# Designing a nanobody against an archaeal IclR-type helix-turn-helix domain

The surface covered by this nanobody combined a hydrophobic patch, formed by loop and strand residues, with a neighboring helix rich in arginine. It belonged to an HTH iclR-type domain-containing protein from a Thermoprotei archaeon.

Target sequence: MRHEVTYFEKIFGNRVSVKVLQLLVEKKGRFFSVREIARRLKVSESSVARVLNTLTMQGIVECVAVSSAKARKVYRLRDGPLAKKLRELHEALQTHFERLESSGDL

Starting nanobody: EVQLQASGGGFVQPGGSLRLSCAASGATVSSYTTGWFRQAPGKEREFVSAIFAGSDNPHYYADSVKGRFTISRDNSKNTVYLQMNSLRAEDTATYYCAWYPGDDSPYDDDYWGQGTQVTVSS

Computed backbone of the complex, before any changes:
Amino acid sequence: MRHEVTYFEKIFGNRVSVKVLQLLVEKKGRFFSVREIARRLKVSESSVARVLNTLTMQGIVECVAVSSAKARKVYRLRDGPLAKKLRELHEALQTHFERLESSGDL
Amino acid sequence: EVQLQASGGGFVQPGGSLRLSCAASGATVSSYTTGWFRQAPGKEREFVSAIFAGSDNPHYYADSVKGRFTISRDNSKNTVYLQMNSLRAEDTATYYCAWYPGDDSPYDDDYWGQGTQVTVSS
């Protein structure tokens, strides 16, 4: 998959938890299943599920059942003050790194 | 090729109602999750409501609109609706619909419609 290196990875490291968080922050309020995240990030479903369960238990991500017949679950970044600051951080990092790249300093 | 058309915006007084439509061509509406998002000038785009892919119409609402907005899907018209009641000034925004794949879809792409303006003012 030809996804650009995320700005959170540049700061926090190249781990599944960082990749998942970045995707959820970048896609403002969009719901994802475990399978969809795993496909987009090219990582195992089990790794994504563990990350999402941890973030949900921590109140950072919300989990919603989307079918009464199938027990399907989807996840998104929980709205609130923390999500706003994470999105602000993402935007600040993007601006910072794009400025450095266009100037040739990095 | 999937194309989305959002419509139904307009001017309305506080307490009024509008119904937005998200009509699609190129794919079957029940195969995608339809999400409604809105963006007011100078603010971030925010989630409003979603009706998820599948046959049983599961749906979800942001807290700010729960109880006032109702999302629905009409498969025969390949259209998703957002009924907005008890409108407030803070609901003023450009409203966008988006389709994104259900789990069984071979596609990863999201599709966005053009926005429709909703203005709530006395």

Every structure and effect described here came from prediction, and binding was never measured. Numbering runs sequentially along each chain and follows no antibody scheme.

On the target, the patch comprised Phe31, Val64, Val66 and Val74, with Arg30 and Arg72 nearby, while the helix presented Arg35, Glu36, Arg39 and Arg40. The nanobody met this surface with CDR2, CDR3 and part of its framework. Each design was made from the best one so far, the baseline, and compared with it. All changes were in the nanobody.

## CDR2 and the hydrophobic patch

The first design changed Phe52 to Leu in CDR2, and computed binding went down sharply. The phenylalanine had rested against target Phe31, Val66 and Val74, and with leucine there was no longer a reliable model of the complex. Leucine is hydrophobic too, so the patch probably needed the size or flat face of the ring.

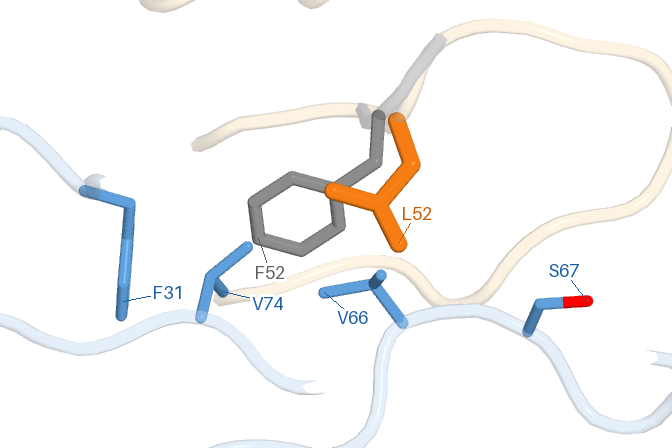
Phe52 to Leu overlaid on the baseline pose, with the old side chain in gray, the new one in orange, and target Phe31, Val66, Ser67 and Val74 in blue. Only one of the repeated predictions is pictured each time, with dashes for its possible hydrogen bonds; only those that persist from model to model count as bonds in the text.

Further along CDR2, Pro58 to Leu left computed binding about the same. Proline had packed against target Val66, and leucine kept that contact while also reaching Ser67. The extra reach brought no evident benefit, and the baseline kept its proline.

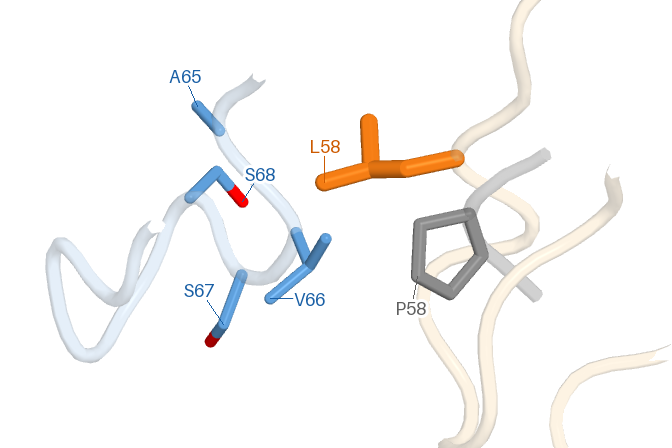
Pro58 to Leu beside target Val66, Ser67 and Ser68.

Phe52 to Tyr, together with Asp110 to Ile in CDR3, was computed to be strongly unfavorable. No dependable binding arrangement emerged. Tyrosine kept the ring but brought a hydroxyl to a hydrophobic site, while isoleucine could not replace the aspartate's salt bridges to target Arg30 and Arg40. Either change could have been responsible.

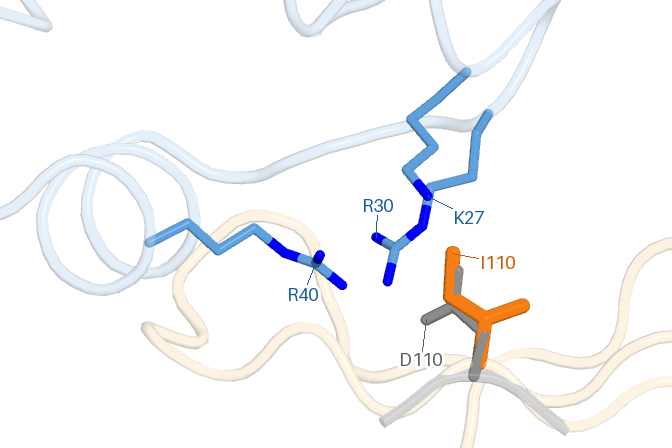
Asp110 to Ile overlaid on the baseline pose, near target Lys27, Arg30 and Arg40.

The next design paired Phe52 to Met with Pro101 to Ile in CDR3. Computed binding fell a long way, and the nanobody's placement became uncertain. Flexible methionine may have been a poor substitute for a ring on the patch. Pro101 had only grazed target Arg30 and Glu36, although a proline can also matter by restraining its loop.

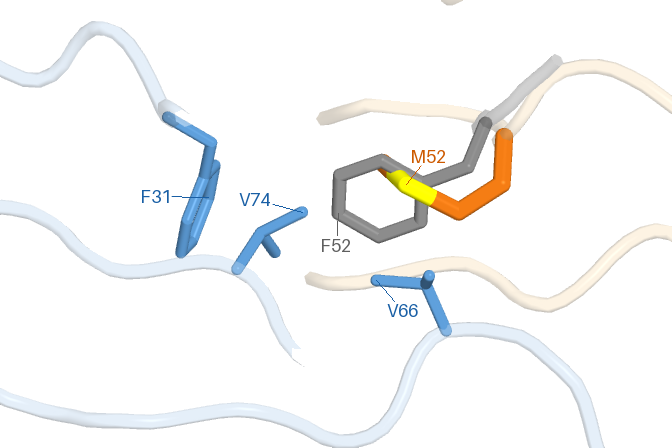
Phe52 to Met overlaid on the baseline pose, facing target Phe31, Val66 and Val74.

Two CDR2 changes, Phe52 to Val and Asp56 to Phe, also sent computed binding far down. Valine offered much less surface to the patch, and phenylalanine could not make the hydrogen bond from Asp56 to the backbone of target Ser68. Adding a ring elsewhere in the loop did not preserve a credible complex.

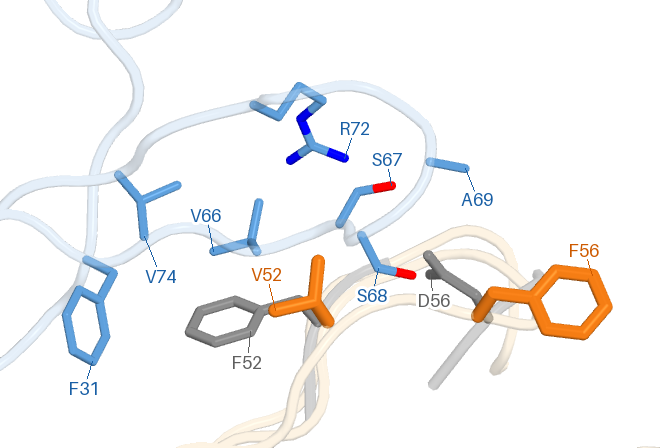
Phe52 to Val and Asp56 to Phe overlaid on the baseline pose, with target Phe31, Val66, Ser68 and Val74.

## CDR3 and CDR2 around target Phe31 and Val66

In CDR3, Tyr100 to Gly was computed to be highly unfavorable. The tyrosine had lain against target Arg30 and Phe31, a suitable setting for a ring that can pack with both arginine and another aromatic. Glycine removed that surface and probably loosened the loop, and the prediction no longer settled on a complex.

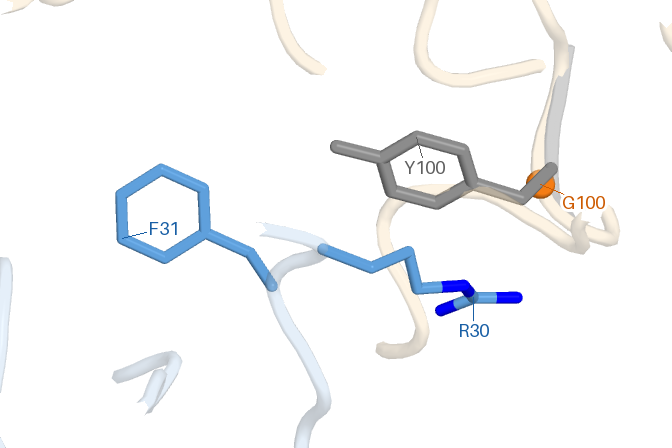
Tyr100 to Gly overlaid on the baseline pose, next to target Arg30 and Phe31.

Computed binding dropped steeply with Asp56 to Glu in CDR2 plus Ser105 to Phe in CDR3. Glutamate kept the charge but lengthened the side chain that had bonded to the backbone of target Ser68. Phenylalanine added bulk where serine had just brushed target Arg39. With no trustworthy model of the bound variant, the cause remained unclear.

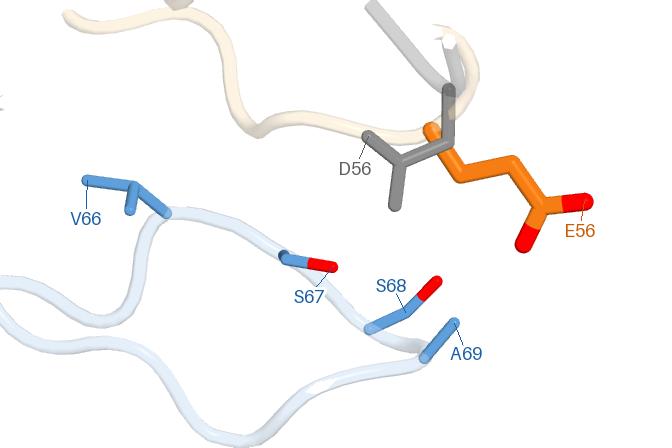
Asp56 to Glu overlaid on the baseline pose, beside target Val66, Ser67, Ser68 and Ala69.

Tyr100 to Arg with Ser105 to Gly, both in CDR3, was likewise computed to be very unfavorable. The binding mode became unreliable. Arginine replaced the ring with a positive charge near target Arg30, a plausible source of repulsion. Glycine at the lightly contacting position 105 may also have made the loop more mobile.

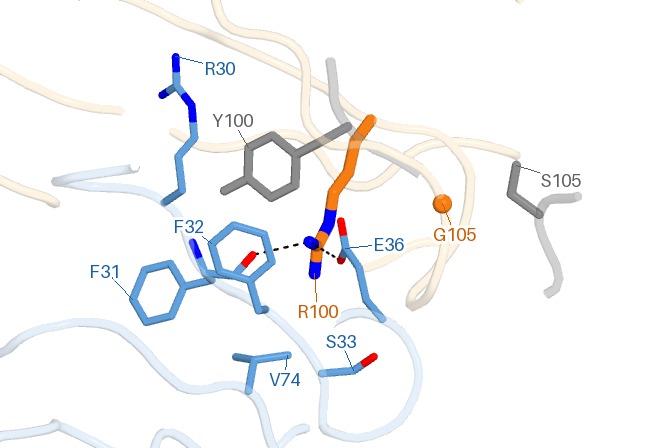
Tyr100 to Arg and Ser105 to Gly, with target Arg30, Phe31, Ser33 and Glu36.

With Tyr100 to Thr alone, computed binding went down, though less than with glycine. This complex could still be modelled with confidence: threonine packed against target Arg30 but no longer reached Phe31. That suggested the contact with Phe31 was part of the tyrosine's value.

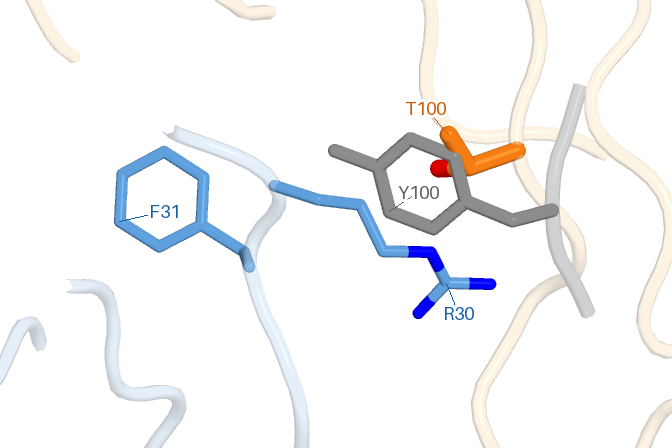
Tyr100 to Thr beside target Arg30 and Phe31.

Back in CDR2, Pro58 to Gly was computed to be roughly neutral and was not carried forward. Packing against target Val66 faded to a marginal touch, while nanobody Asp108 gained packing against target Arg40. Since both leucine and glycine were tolerated, position 58 seemed to contribute little through its side chain.

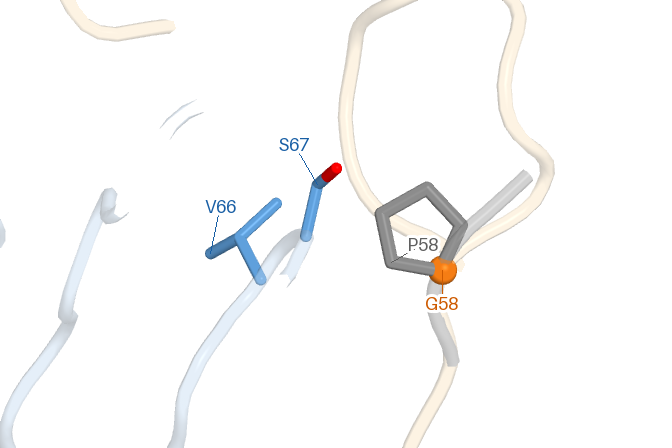
Pro58 to Gly near target Val66 and Ser67.

Combining Phe52 to Leu with Tyr100 to Gln took computed binding far below the baseline. Two rings that had packed against target Phe31 were gone, and no convincing complex formed. Leucine had already caused such a drop alone, so this design said little about glutamine.

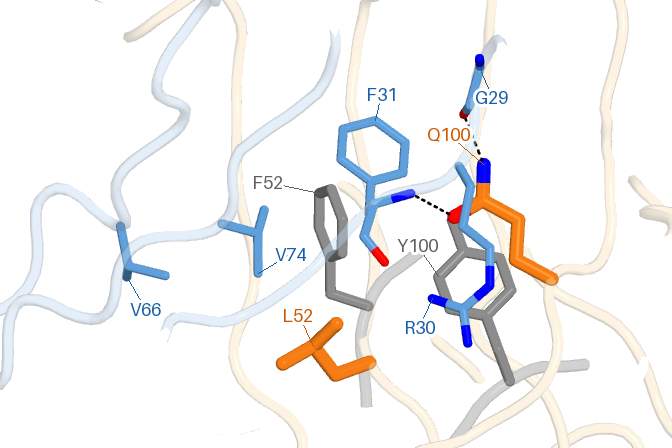
Phe52 to Leu and Tyr100 to Gln, with target Arg30, Phe31, Val66 and Val74.

## CDR3 and the target's arginines

The single CDR3 change Asp103 to Lys was computed to be strongly unfavorable. The aspartate had made a hydrogen bond to target Ser33 and a salt bridge with Arg72. Lysine reversed the charge in a neighborhood that also held target Arg35, so repulsion was a likely reason the nanobody lost its well-defined placement.

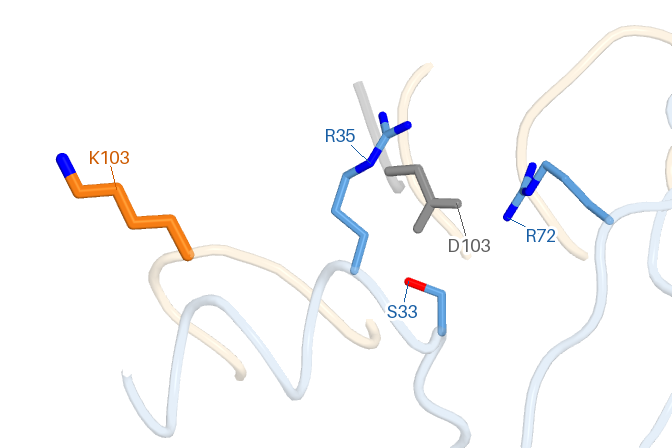
Asp103 to Lys overlaid on the baseline pose, among target Ser33, Arg35 and Arg72.

When Pro101 to Asp was combined with Asp110 to Tyr, computed binding again went down heavily, leaving no dependable structure. Tyrosine gave up the salt bridges to target Arg30 and Arg40. The new aspartate removed proline's backbone restraint and may have placed a negative charge too close to target Glu36.

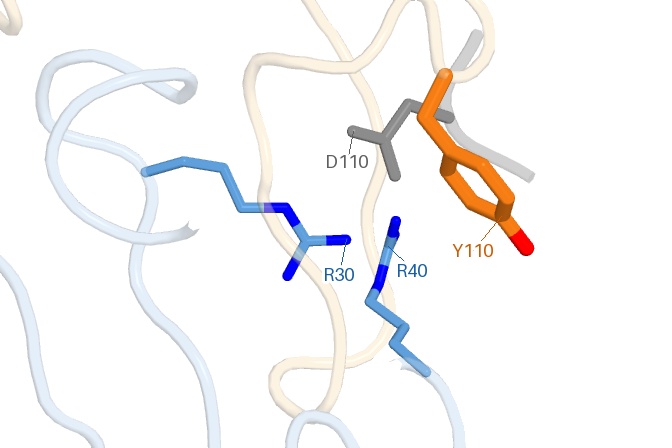
Asp110 to Tyr overlaid on the baseline pose, facing target Arg30 and Arg40.

Tyr100 to Glu plus Gly102 to Trp produced another large fall in computed binding. Glutamate might have suited target Arg30, but it offered no ring to Phe31. Tryptophan put a very large side chain where glycine had only skimmed target Arg39. The model was too uncertain to show whether lost packing or crowding mattered more.

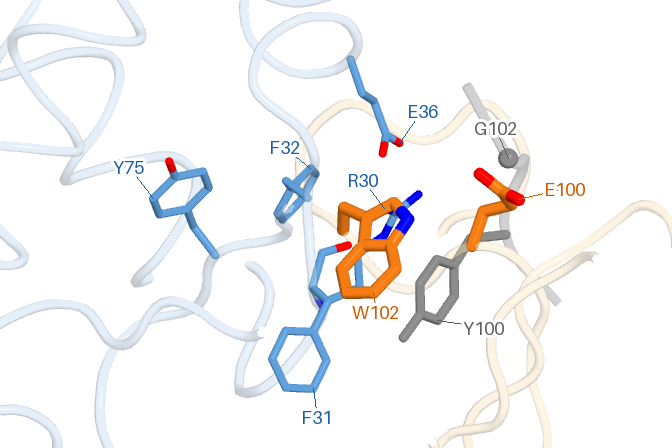
Tyr100 to Glu and Gly102 to Trp overlaid on the baseline pose, with target Arg30, Phe31 and Glu36.

The next design brought together Tyr100 to Gln and Asp110 to Tyr, and computed binding went down, although less drastically. Glutamine still packed against target Arg30 and Phe31 and added a hydrogen bond to the Phe31 backbone. Tyr110 packed against target Gly29 and Arg30 and hydrogen-bonded to the Gly29 backbone, but the aspartate's salt bridges were gone. Nanobody Asp108 also shifted its salt bridge from target Arg39 to Arg40 and lost its backbone hydrogen bond to Arg40.

The new contacts apparently did not repay those losses. Because Tyr110 allowed a confident complex here, the steeper fall in its earlier pairing may have owed something to Pro101 to Asp.

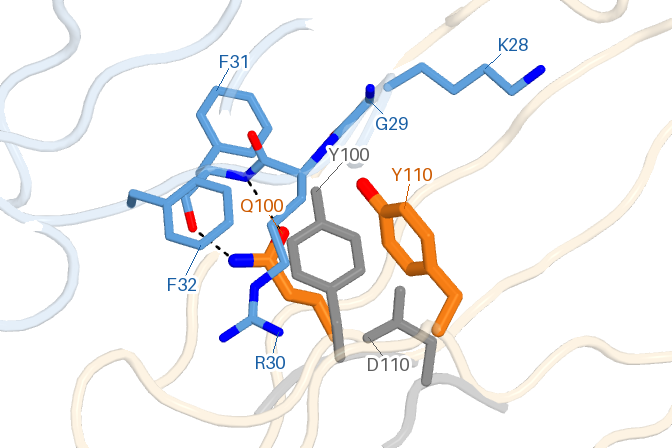
Asp110 to Tyr and Tyr100 to Gln, with the old nanobody overlaid on the new pose beside target Gly29, Arg30 and Phe31.

## CDR2 and the flank of CDR3

Phe52 to Pro with Asp56 to Ser was computed to be severely unfavorable. Proline removed the ring from the patch and constrained the CDR2 backbone, while serine shortened the side chain that had reached target Ser68. As in every earlier design lacking Phe52, the complex could not be placed reliably.

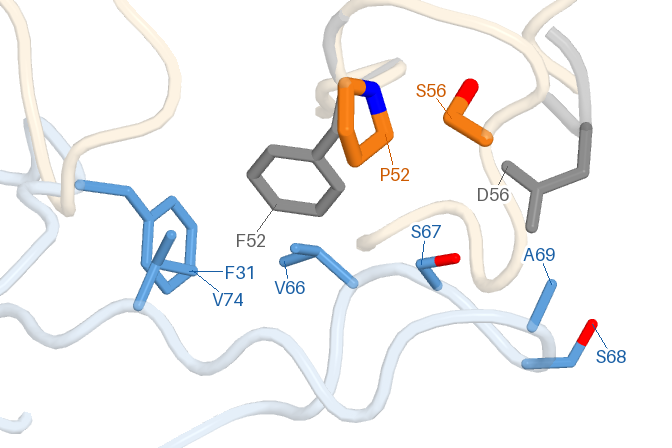
Phe52 to Pro and Asp56 to Ser overlaid on the baseline pose, with target Phe31, Val66, Ser68 and Val74.

Asp56 to Gly in CDR2 was next paired with Tyr107 to Ser in CDR3, and computed binding went up. The hydrogen bond to target Ser68 disappeared, as did the tyrosine's faint contact with target Arg39, and neither new residue touched the target consistently. Elsewhere, framework Phe37 of the nanobody gained packing against target Arg30.

These contacts did not fully explain the gain. Smaller side chains may have let the loops settle better, but neither change was tested alone. Both were carried into the new baseline.

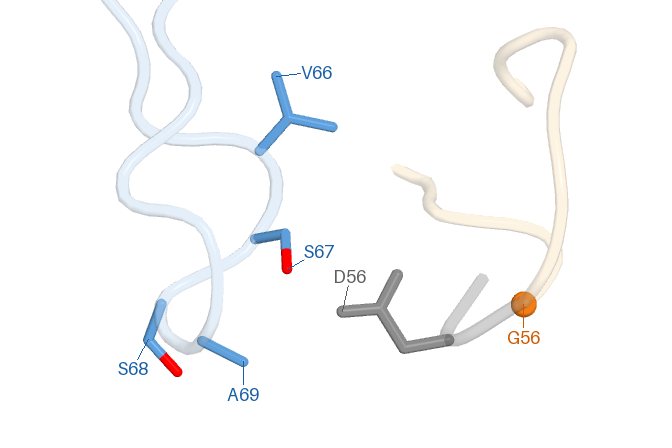
Asp56 to Gly beside target Val66, Ser67, Ser68 and Ala69.

On that baseline, Phe52 to Leu with Asp108 to Thr in CDR3 drove computed binding sharply down. Threonine removed an acidic side chain that had packed against target Arg40, and leucine again took the ring off the patch. No reliable complex remained, but given leucine's earlier effect, the cost of threonine could not be judged.

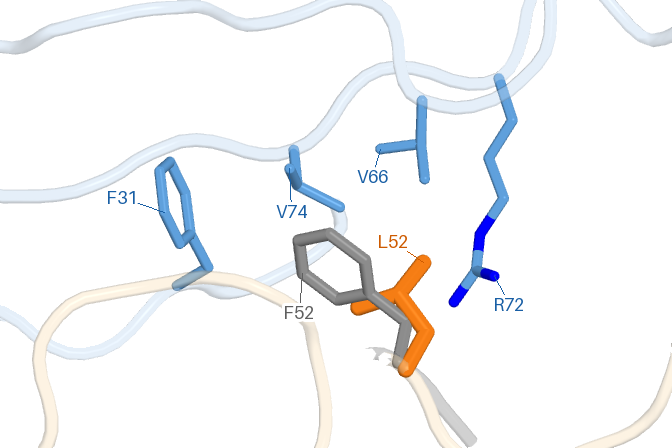
Phe52 to Leu overlaid on the baseline pose, near target Phe31, Val66, Arg72 and Val74.

## CDR1

Thr33 to Glu in CDR1 was computed to be favorable and was kept. Threonine had made no consistent contact with the target, whereas the longer, negatively charged glutamate formed a salt bridge with target Arg72, also a partner of nanobody Asp103. Packing appeared elsewhere too: nanobody Ala50 against target Phe31, Pro101 against Glu36, and Asp103 against Arg35. The added charge pair may have helped seat the neighboring loops.

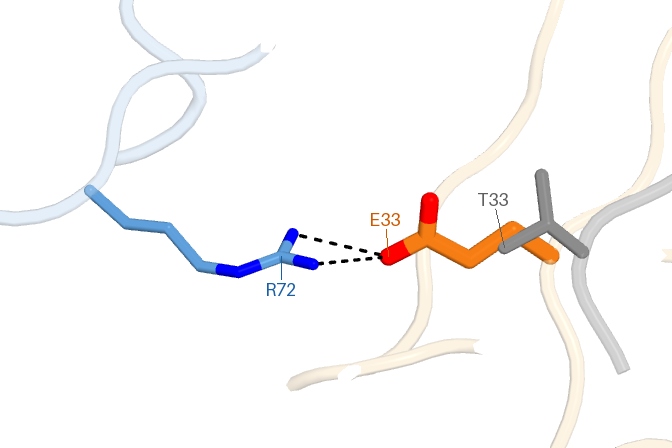
Thr33 to Glu next to target Arg72.

## The whole interface

The best design carried Thr33 to Glu, Asp56 to Gly and Tyr107 to Ser. Its computed binding was far above that of the starting nanobody, and its interface was predicted with confidence.

Final nanobody: EVQLQASGGGFVQPGGSLRLSCAASGATVSSYETGWFRQAPGKEREFVSAIFAGSGNPHYYADSVKGRFTISRDNSKNTVYLQMNSLRAEDTATYYCAWYPGDDSPSDDDYWGQGTQVTVSS

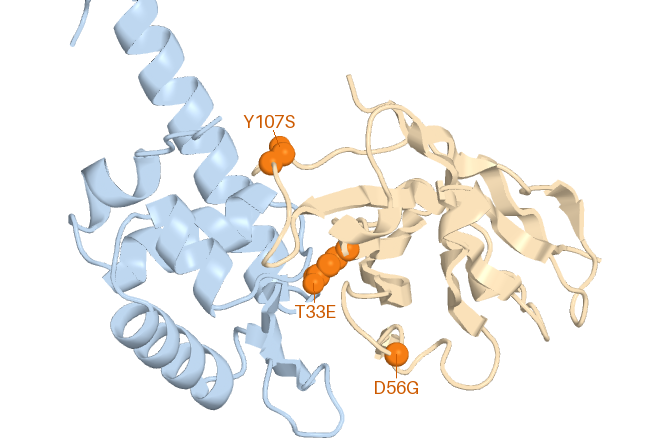
The final complex, with the target in pale blue, the nanobody in pale orange and the side chains that differ from the start as orange spheres.

The predictions favored aromatic packing around target Phe31. Nanobody Phe52 covered it along with Val66 and Val74, and Tyr100 lay against it and Arg30. Every design replacing either ring lowered computed binding, although only Leu at 52 and Gly or Thr at 100 were tested alone. Framework Phe47 and Tyr60 also packed against target Phe31 but were never varied.

Around that core, the predictions favored acidic side chains facing the target's arginines: nanobody Glu33 and Asp103 at Arg72, Asp108 at Arg39, and Asp110 at Arg30 and Arg40. Support was clearest for positions 33 and 103, since 108 and 110 were changed only in pairs.

At the margins, position 58 tolerated larger or smaller residues, and Gly56 with Ser107 was favored as a pair despite making fewer contacts. The models argued against giving up either central ring, placing a positive charge at 103 and, less conclusively, removing the acid at 110 or adding bulk at 102 or 105.